# A nanobody against a Roizmanbacteria nuclease-domain protein

A lone phenylalanine, set in a helix, is the bulkiest residue at this largely helical site. The target was the Phage-Barnase-EndoU-ColicinE5/D-RelE like nuclease 2 domain-containing protein of Candidatus Roizmanbacteria, or possibly one domain of it. All structures and changes in binding here were computed, not measured.

Target: MSHQTFKSRSDVPIRLTSERLAHILENHQEMMSYVFELEVIIRDPDYIIEGKQQERISLREYKNYYLVVIYKEDQNTKDGFIITAFKTTNIQYYSRKNILWKKI

Starting nanobody: QVQLVETGGGLVQPGGSLRLSCTASGFTYSINLMTWYRQAPGKQRELVAVITSGGGIINYTDSVRGRFTISRDNTKNMVYLQMNSLKPEDTAVYYCNVNLANSWGQGTQVTVSS

Modelled complex:
Amino acid sequence: MSHQTFKSRSDVPIRLTSERLAHILENHQEMMSYVFELEVIIRDPDYIIEGKQQERISLREYKNYYLVVIYKEDQNTKDGFIITAFKTTNIQYYSRKNILWKKI
Amino acid sequence: QVQLVETGGGLVQPGGSLRLSCTASGFTYSINLMTWYRQAPGKQRELVAVITSGGGIINYTDSVRGRFTISRDNTKNMVYLQMNSLKPEDTAVYYCNVNLANSWGQGTQVTVSS
Repeated sequence: MSHQTFKSRSDVPIRLTSERLAHILENHQEMMSYVFELEVIIRDPDYIIEGKQQERISLREYKNYYLVVIYKEDQNTKDGFIITAFKTTNIQYYSRKNILWKKI
Repeated sequence: QVQLVETGGGLVQPGGSLRLSCTASGFTYSINLMTWYRQAPGKQRELVAVITSGGGIINYTDSVRGRFTISRDNTKNMVYLQMNSLKPEDTAVYYCNVNLANSWGQGTQVTVSS
């Protein structure tokens, strides 16, 4: 199965499969312009917040928007995968979540 | 191992058309993503068009929507990009890719100039 892998800040390889990317682009068509940003959002986010069911939410702040990647990782098995990704301006929704890591 | 060969580029005037072809070998049939990218000098590579192996998902970046058409021929392992109403900003090297493979072809140069 073909996929790309991006290292998380915890040094866990996070998989992005071709099927998952196609699904993201179908549901979040704006991400056509940001496909190559997915790696930097995983590797170098502005902050990571806790999601439901042990999901992690990486957020990277850009000029007039934020790019978000939701993923899972397991440090014991060194495995993870991207669930979805999207662009948003609604950062205050996520500010009520537990911040797991924040860039200075 | 996947090998990709892009053809069909050339010099064309604004408003013209070109049809790019991509031949993939070493391709295994599963649910796959086939894509066209382009890279202009001094710019980052961008995704232009995407099609799944079954043809059920077809999408384009906004700047080419309505002018470009992606298609595929599974029997020949070929992907096409029909480019109509070409503009100078479409000038770039065009690359195809299969399933986010780490392999890239040499690309095909498209130049739109008066």

Numbering runs sequentially along each chain, without an antibody scheme, and every mutation was in the nanobody. The starting design, which had no reliable placement on the target, served as the initial running best.

## Leu33→Arg

With Leu33→Arg, the predicted verdict for binding was impairment. This CDR1 mutation replaced a hydrophobic side chain with a long, positive one, but neither complex was reliable enough to show why it hurt.

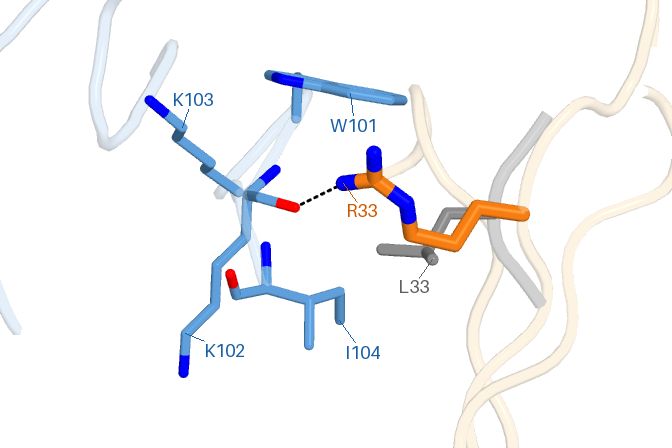
Leu33→Arg near target Trp101, Lys102, Lys103 and Ile104, with the old side chain in gray, the new in orange and target residues in blue. Each close-up shows one of several predicted models, with close polar atoms joined by dashes; the text goes by what most predictions agree on, which may be fewer bonds.

## Asn32→His/Val50→Trp/Ile57→Met

Introducing Asn32→His/Val50→Trp/Ile57→Met gave a decline in predicted binding. The mutations added rings to CDR1 and CDR2 and a flexible chain to CDR2. Placement remained uncertain, so no contact could be blamed.

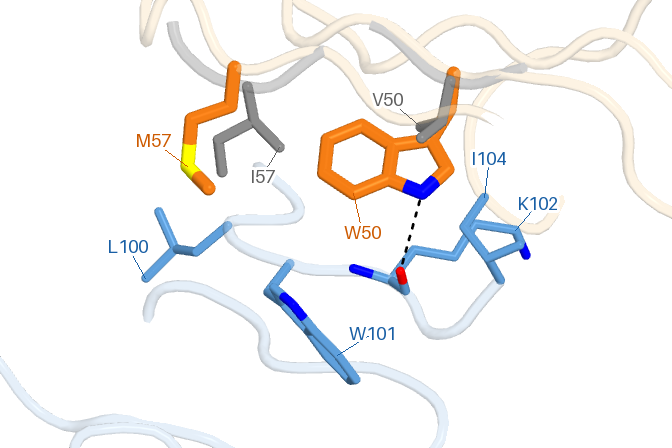
Val50→Trp/Ile57→Met near target Leu100, Trp101, Lys102 and Ile104.

## Leu33→Trp/Thr52→Phe/Asn99→Ser

The Leu33→Trp/Thr52→Phe/Asn99→Ser variant underperformed the running best in modelled binding. Aromatic rings in CDR1 and CDR2, with a smaller polar residue in CDR3, yielded no dependable interface to interpret.

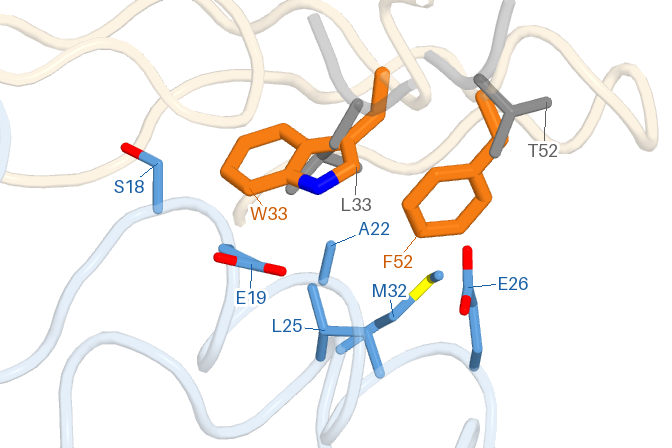
Leu33→Trp/Thr52→Phe near target Ser18, Glu19, Ala22, Leu25, Glu26 and Met32.

## Leu100→Gln

Predicted binding after Leu100→Gln was about the same. Making this CDR3 position polar left the docking unresolved, and the starting design remained the running best.

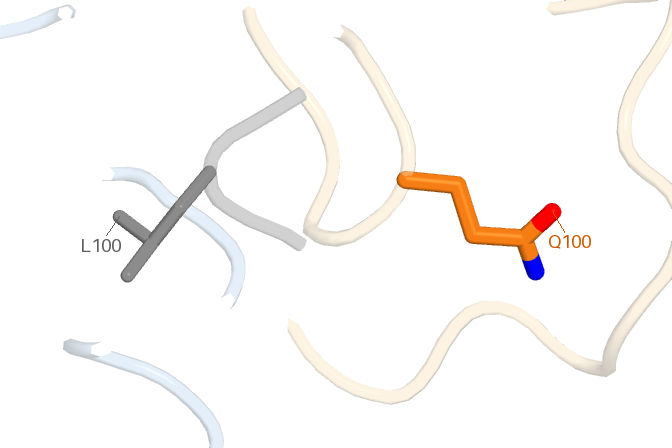
Leu100→Gln, with no target residue close enough to draw.

## Asn59→Asp

When Asn59→Asp was introduced, binding was predicted to suffer. The CDR2 side chain kept its shape but traded a hydrogen-bond donor for a negative charge. No trustworthy contacts were available to explain the loss.

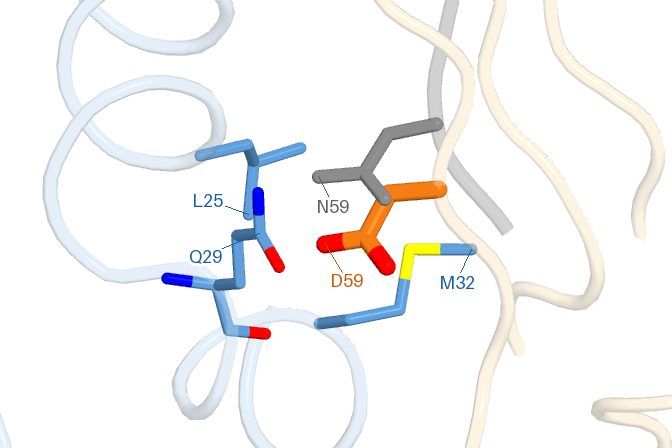
Asn59→Asp near target Leu25, Gln29 and Met32.

## Tyr29→Ser/Ile57→Leu/Asn99→Gly/Leu100→Ala

Introducing Tyr29→Ser/Ile57→Leu/Asn99→Gly/Leu100→Ala improved predicted binding, and this design became the running best. The nanobody now had a well-defined position. Its Leu57 lay against target Leu25 and Glu26, while Ser29 in CDR1 made no consistent contact.

In CDR3, Gly99 grazed target Ser18 and Leu21. Ala100 rested on target Leu16 and formed backbone hydrogen bonds with Gln4 and Ser18. Smaller side chains may have let this loop settle, although larger ones were not thereby excluded, and no single mutation could be credited.

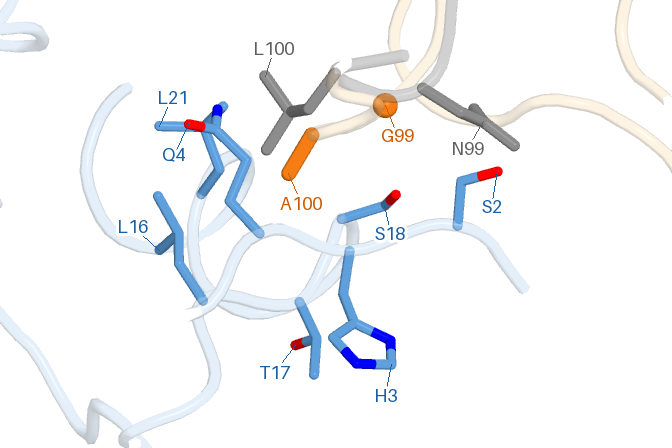
Asn99→Gly/Leu100→Ala near target Ser2, His3, Gln4, Leu16, Thr17, Ser18 and Leu21.

## Ser29→Tyr/Val50→Gly/Leu57→Gln/Gly99→Lys

The Ser29→Tyr/Val50→Gly/Leu57→Gln/Gly99→Lys variant fell far below the running best in predicted binding, and its placement became uncertain. Glycine removed the side chain that had met target Met32, glutamine put a polar group where leucine had met target Leu25, and lysine added length and charge to CDR3. Lost hydrophobic packing was a plausible cause, but the effects were inseparable.

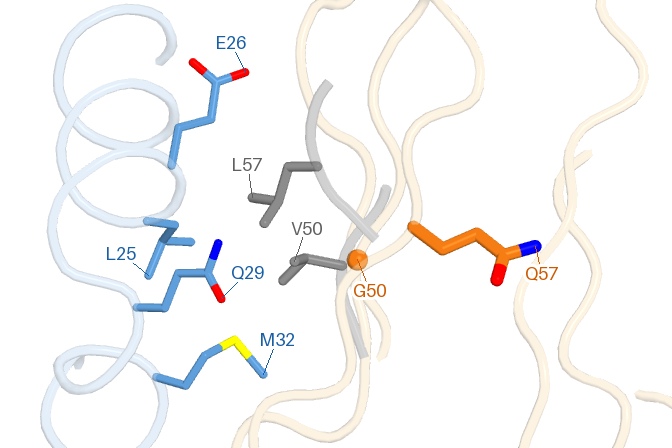
Val50→Gly/Leu57→Gln, overlaid on the earlier pose, near target Leu25, Glu26, Gln29 and Met32.

## Val50→Leu

Modelled binding after Val50→Leu was weaker. Valine had packed against target Met32, whereas the leucine design had no dependable docking. Both residues are hydrophobic, which suggested that size or shape mattered here.

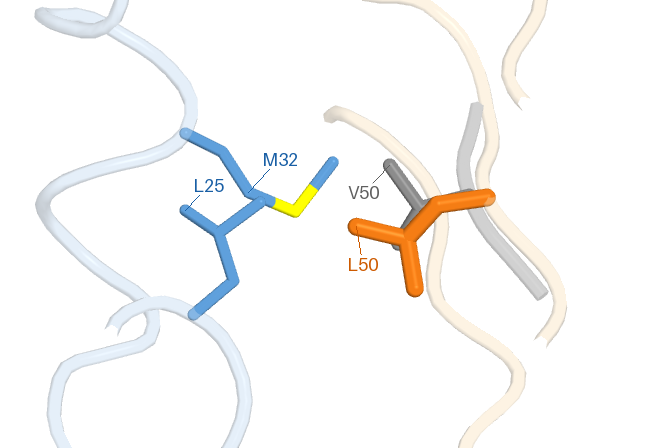
Val50→Leu near target Leu25 and Met32.

## Leu33→His/Val50→Gln/Asn102→Asp

With Leu33→His/Val50→Gln/Asn102→Asp, the computed verdict was severe impairment, and the interface lost definition. Nanobody Leu33 had covered target Leu21 and Ala22, Val50 had met Met32, and Asn102 in CDR3 had touched Gln4. Polar groups probably suited the hydrophobic patches poorly, though the new charge could also have contributed.

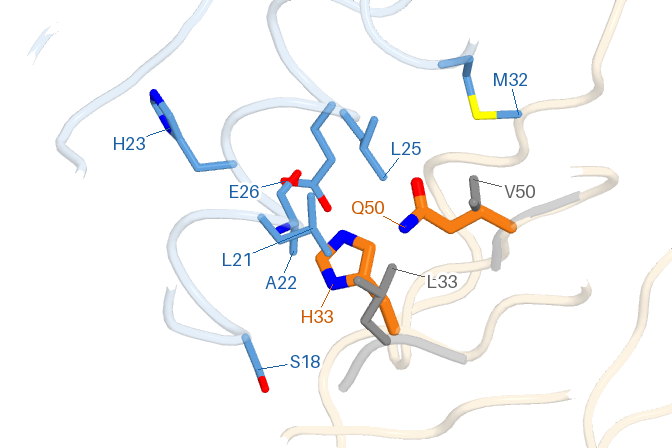
Leu33→His/Val50→Gln, overlaid on the earlier pose, near target Ser18, Leu21, Ala22, His23, Leu25, Glu26 and Met32.

## Ser29→Ile

Introducing Ser29→Ile lowered predicted binding and left the nanobody without a reliable placement. The serine had no lasting hold on the target, so the contacts did not explain this result.

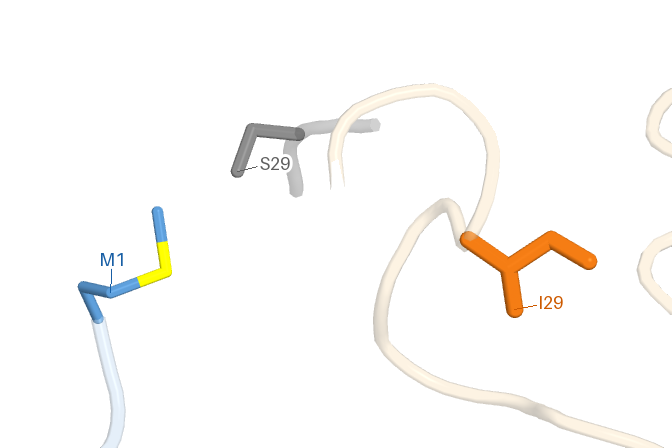
Ser29→Ile, overlaid on the earlier pose, near target Met1.

## Leu57→Ile

The Leu57→Ile variant roughly paralleled the running best in predicted binding and was not kept. Position 57 lost its packing on target Leu25 and Glu26, while nanobody Val50 picked up Leu25. That exchange may have offset the loss.

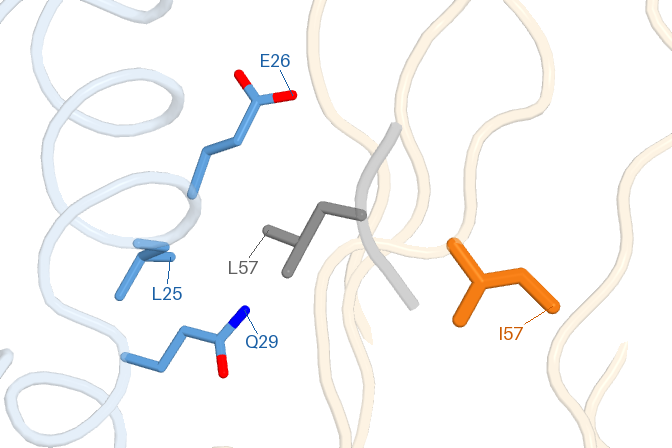
Leu57→Ile near target Leu25, Glu26 and Gln29.

## Val50→Trp/Asn59→Val/Ala100→Thr

Predicted binding after Val50→Trp/Asn59→Val/Ala100→Thr was much weaker, with no credible docking. The mutations altered two residues that had met target Met32, along with the alanine that had anchored CDR3 at target Gln4, Leu16 and Ser18. Tryptophan was a likely suspect, since even leucine had fared poorly at position 50, but it was not tested alone.

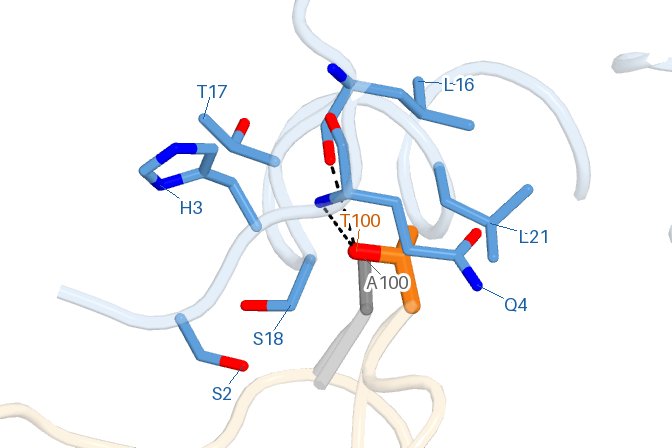
Ala100→Thr near target Ser2, His3, Gln4, Leu16, Thr17, Ser18 and Leu21.

## Thr52→Ile

When Thr52→Ile was introduced, the predicted verdict was improvement, and the mutation was carried forward. Threonine at this CDR2 position had made no stable contact, but isoleucine packed against target Ala22 and Glu26. Replacing the hydroxyl with a longer hydrocarbon branch probably let it reach the alanine's methyl group and the glutamate's nonpolar stem.

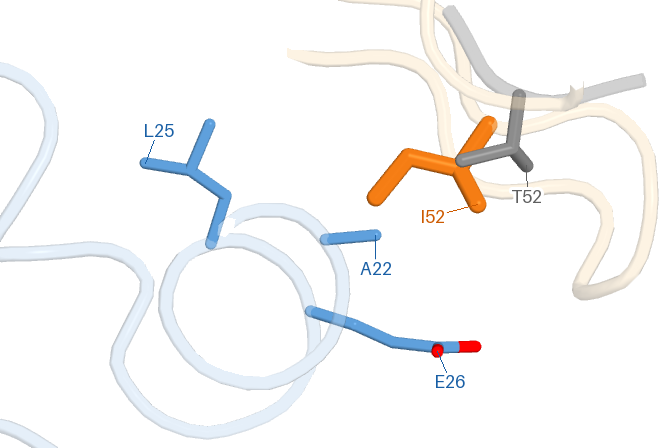
Thr52→Ile near target Ala22, Leu25 and Glu26.

## Asn59→Arg/Gly99→Asp/Ala100→Leu

Introducing Asn59→Arg/Gly99→Asp/Ala100→Leu raised predicted binding and gave a new running best. Arg59 kept the asparagine's hydrogen bond to target Gln29 and its contact with Met32. It also packed along Gln29 and bonded to the backbone of target Glu26, as suits a long hydrogen-bond donor.

Asp99 sat against target Ser18, which glycine had only brushed. The restored Leu100 gave up alanine's backbone bond to target Ser18 but covered Leu16, Ser18 and Leu21. Elsewhere, target Leu25 exchanged nanobody Leu47 for Val50, and nanobody Asn102 left target Gln4. The gain could not be assigned to one mutation.

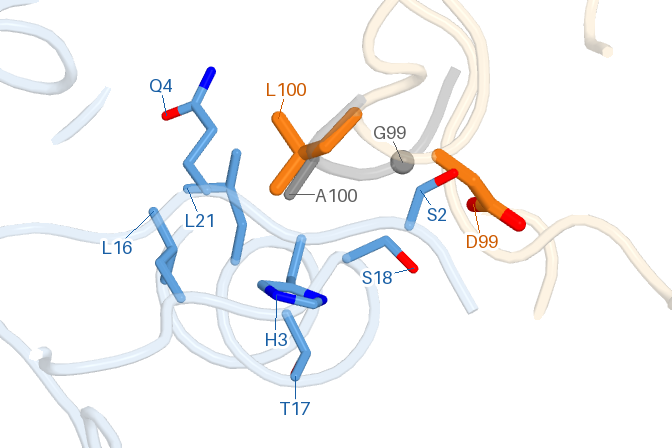
Gly99→Asp/Ala100→Leu near target Ser2, His3, Gln4, Leu16, Thr17, Ser18 and Leu21.

## Ser29→Tyr

The Ser29→Tyr variant about matched the running best in computed binding, so serine stayed. Tyrosine added a hydrogen bond to target Ser2, perhaps worth little on a terminal loop. Its tolerance here argued against bulk alone as the reason for isoleucine's earlier loss.

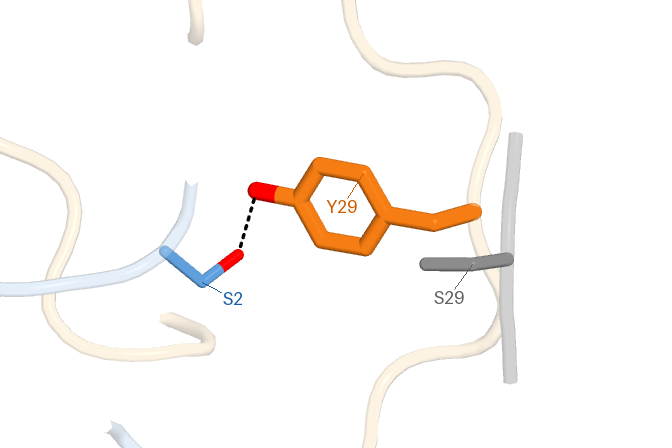
Ser29→Tyr near target Ser2.

## Val50→Ile

Predicted binding after Val50→Ile was weaker. Isoleucine kept contact with target Met32 but lost Leu25, and nanobody Arg59 lost its bond to the backbone of target Glu26. A new contact between nanobody Leu100 and target Thr17 did not compensate. As with leucine, one extra carbon seemed enough to disturb the fit.

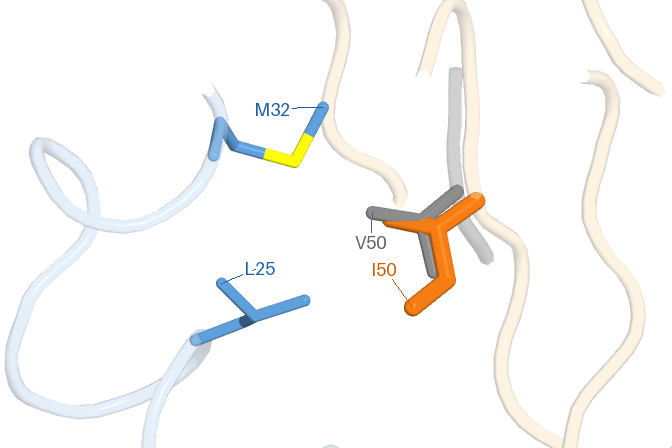
Val50→Ile near target Leu25 and Met32.

## Asn32→Phe

With Asn32→Phe, binding was predicted to improve, and the mutation was kept. Asparagine in CDR1 had only skimmed target Ser18, Glu19 and Ala22, whereas phenylalanine packed against them. The small serine and alanine probably left room for a broad ring on the helix. Nanobody Leu57 also gained target Ala22, while Leu33 lost Leu21 and Ala22.

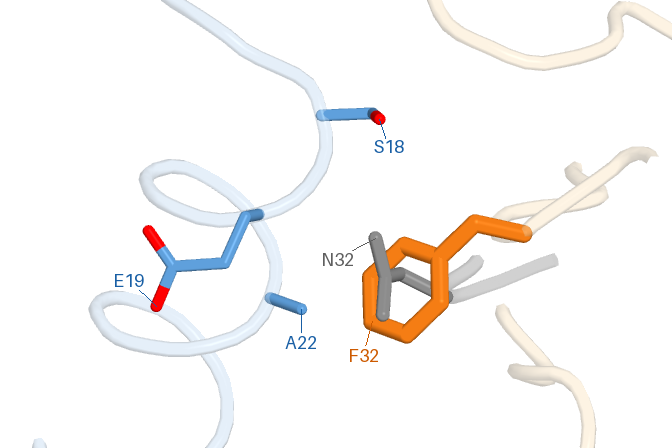
Asn32→Phe near target Ser18, Glu19 and Ala22.

## The resulting design

The Asn32→Phe design was the best overall, with a confidently modelled interface and far better predicted binding than the start. It carried Tyr29→Ser/Asn32→Phe/Thr52→Ile/Ile57→Leu/Asn59→Arg/Asn99→Asp, with position 100 back at leucine.

Final nanobody: QVQLVETGGGLVQPGGSLRLSCTASGFTSSIFLMTWYRQAPGKQRELVAVIISGGGLIRYTDSVRGRFTISRDNTKNMVYLQMNSLKPEDTAVYYCNVDLANSWGQGTQVTVSS

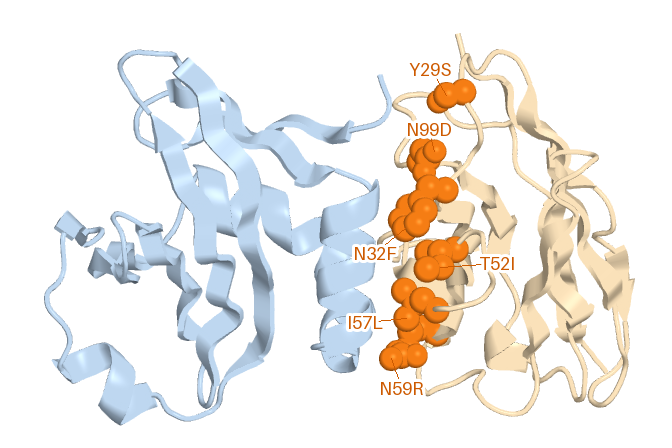
The final complex, with the target in pale blue, the nanobody in pale orange and side chains that differ from the start as orange spheres.

## What the predictions favored

The predictions favored hydrophobic cover along the target's helices. Nanobody Phe32 lay over target Ser18, Glu19 and Ala22, with Leu33 against Ser18. Val50 fitted target Leu25 and Met32, and Leu57 met Ala22 and Glu26, though isoleucine served about as well at position 57. Isoleucine was preferred to threonine at position 52, even though it was not among the final contacts.

CDR3 Leu100 covered target Gln4, Leu16, Ser18 and Leu21. The unmutated framework also took part: Leu47 packed on target Met32 and Val35, while Tyr37 and Arg45 met the site's phenylalanine, Phe36.

The favored polar residues had specific partners, though they arrived together and were not tested singly. Nanobody Arg59 hydrogen-bonded to target Gln29 and the backbone of Leu25 and Glu26, and Asp99 bonded to target Ser18.

Above all, the predictions argued against replacing nanobody Val50, where even leucine and isoleucine lost ground. They also disfavored isoleucine at position 29 and, on weaker evidence from uncertain complexes, aspartate at 59 and polar or charged residues at 33.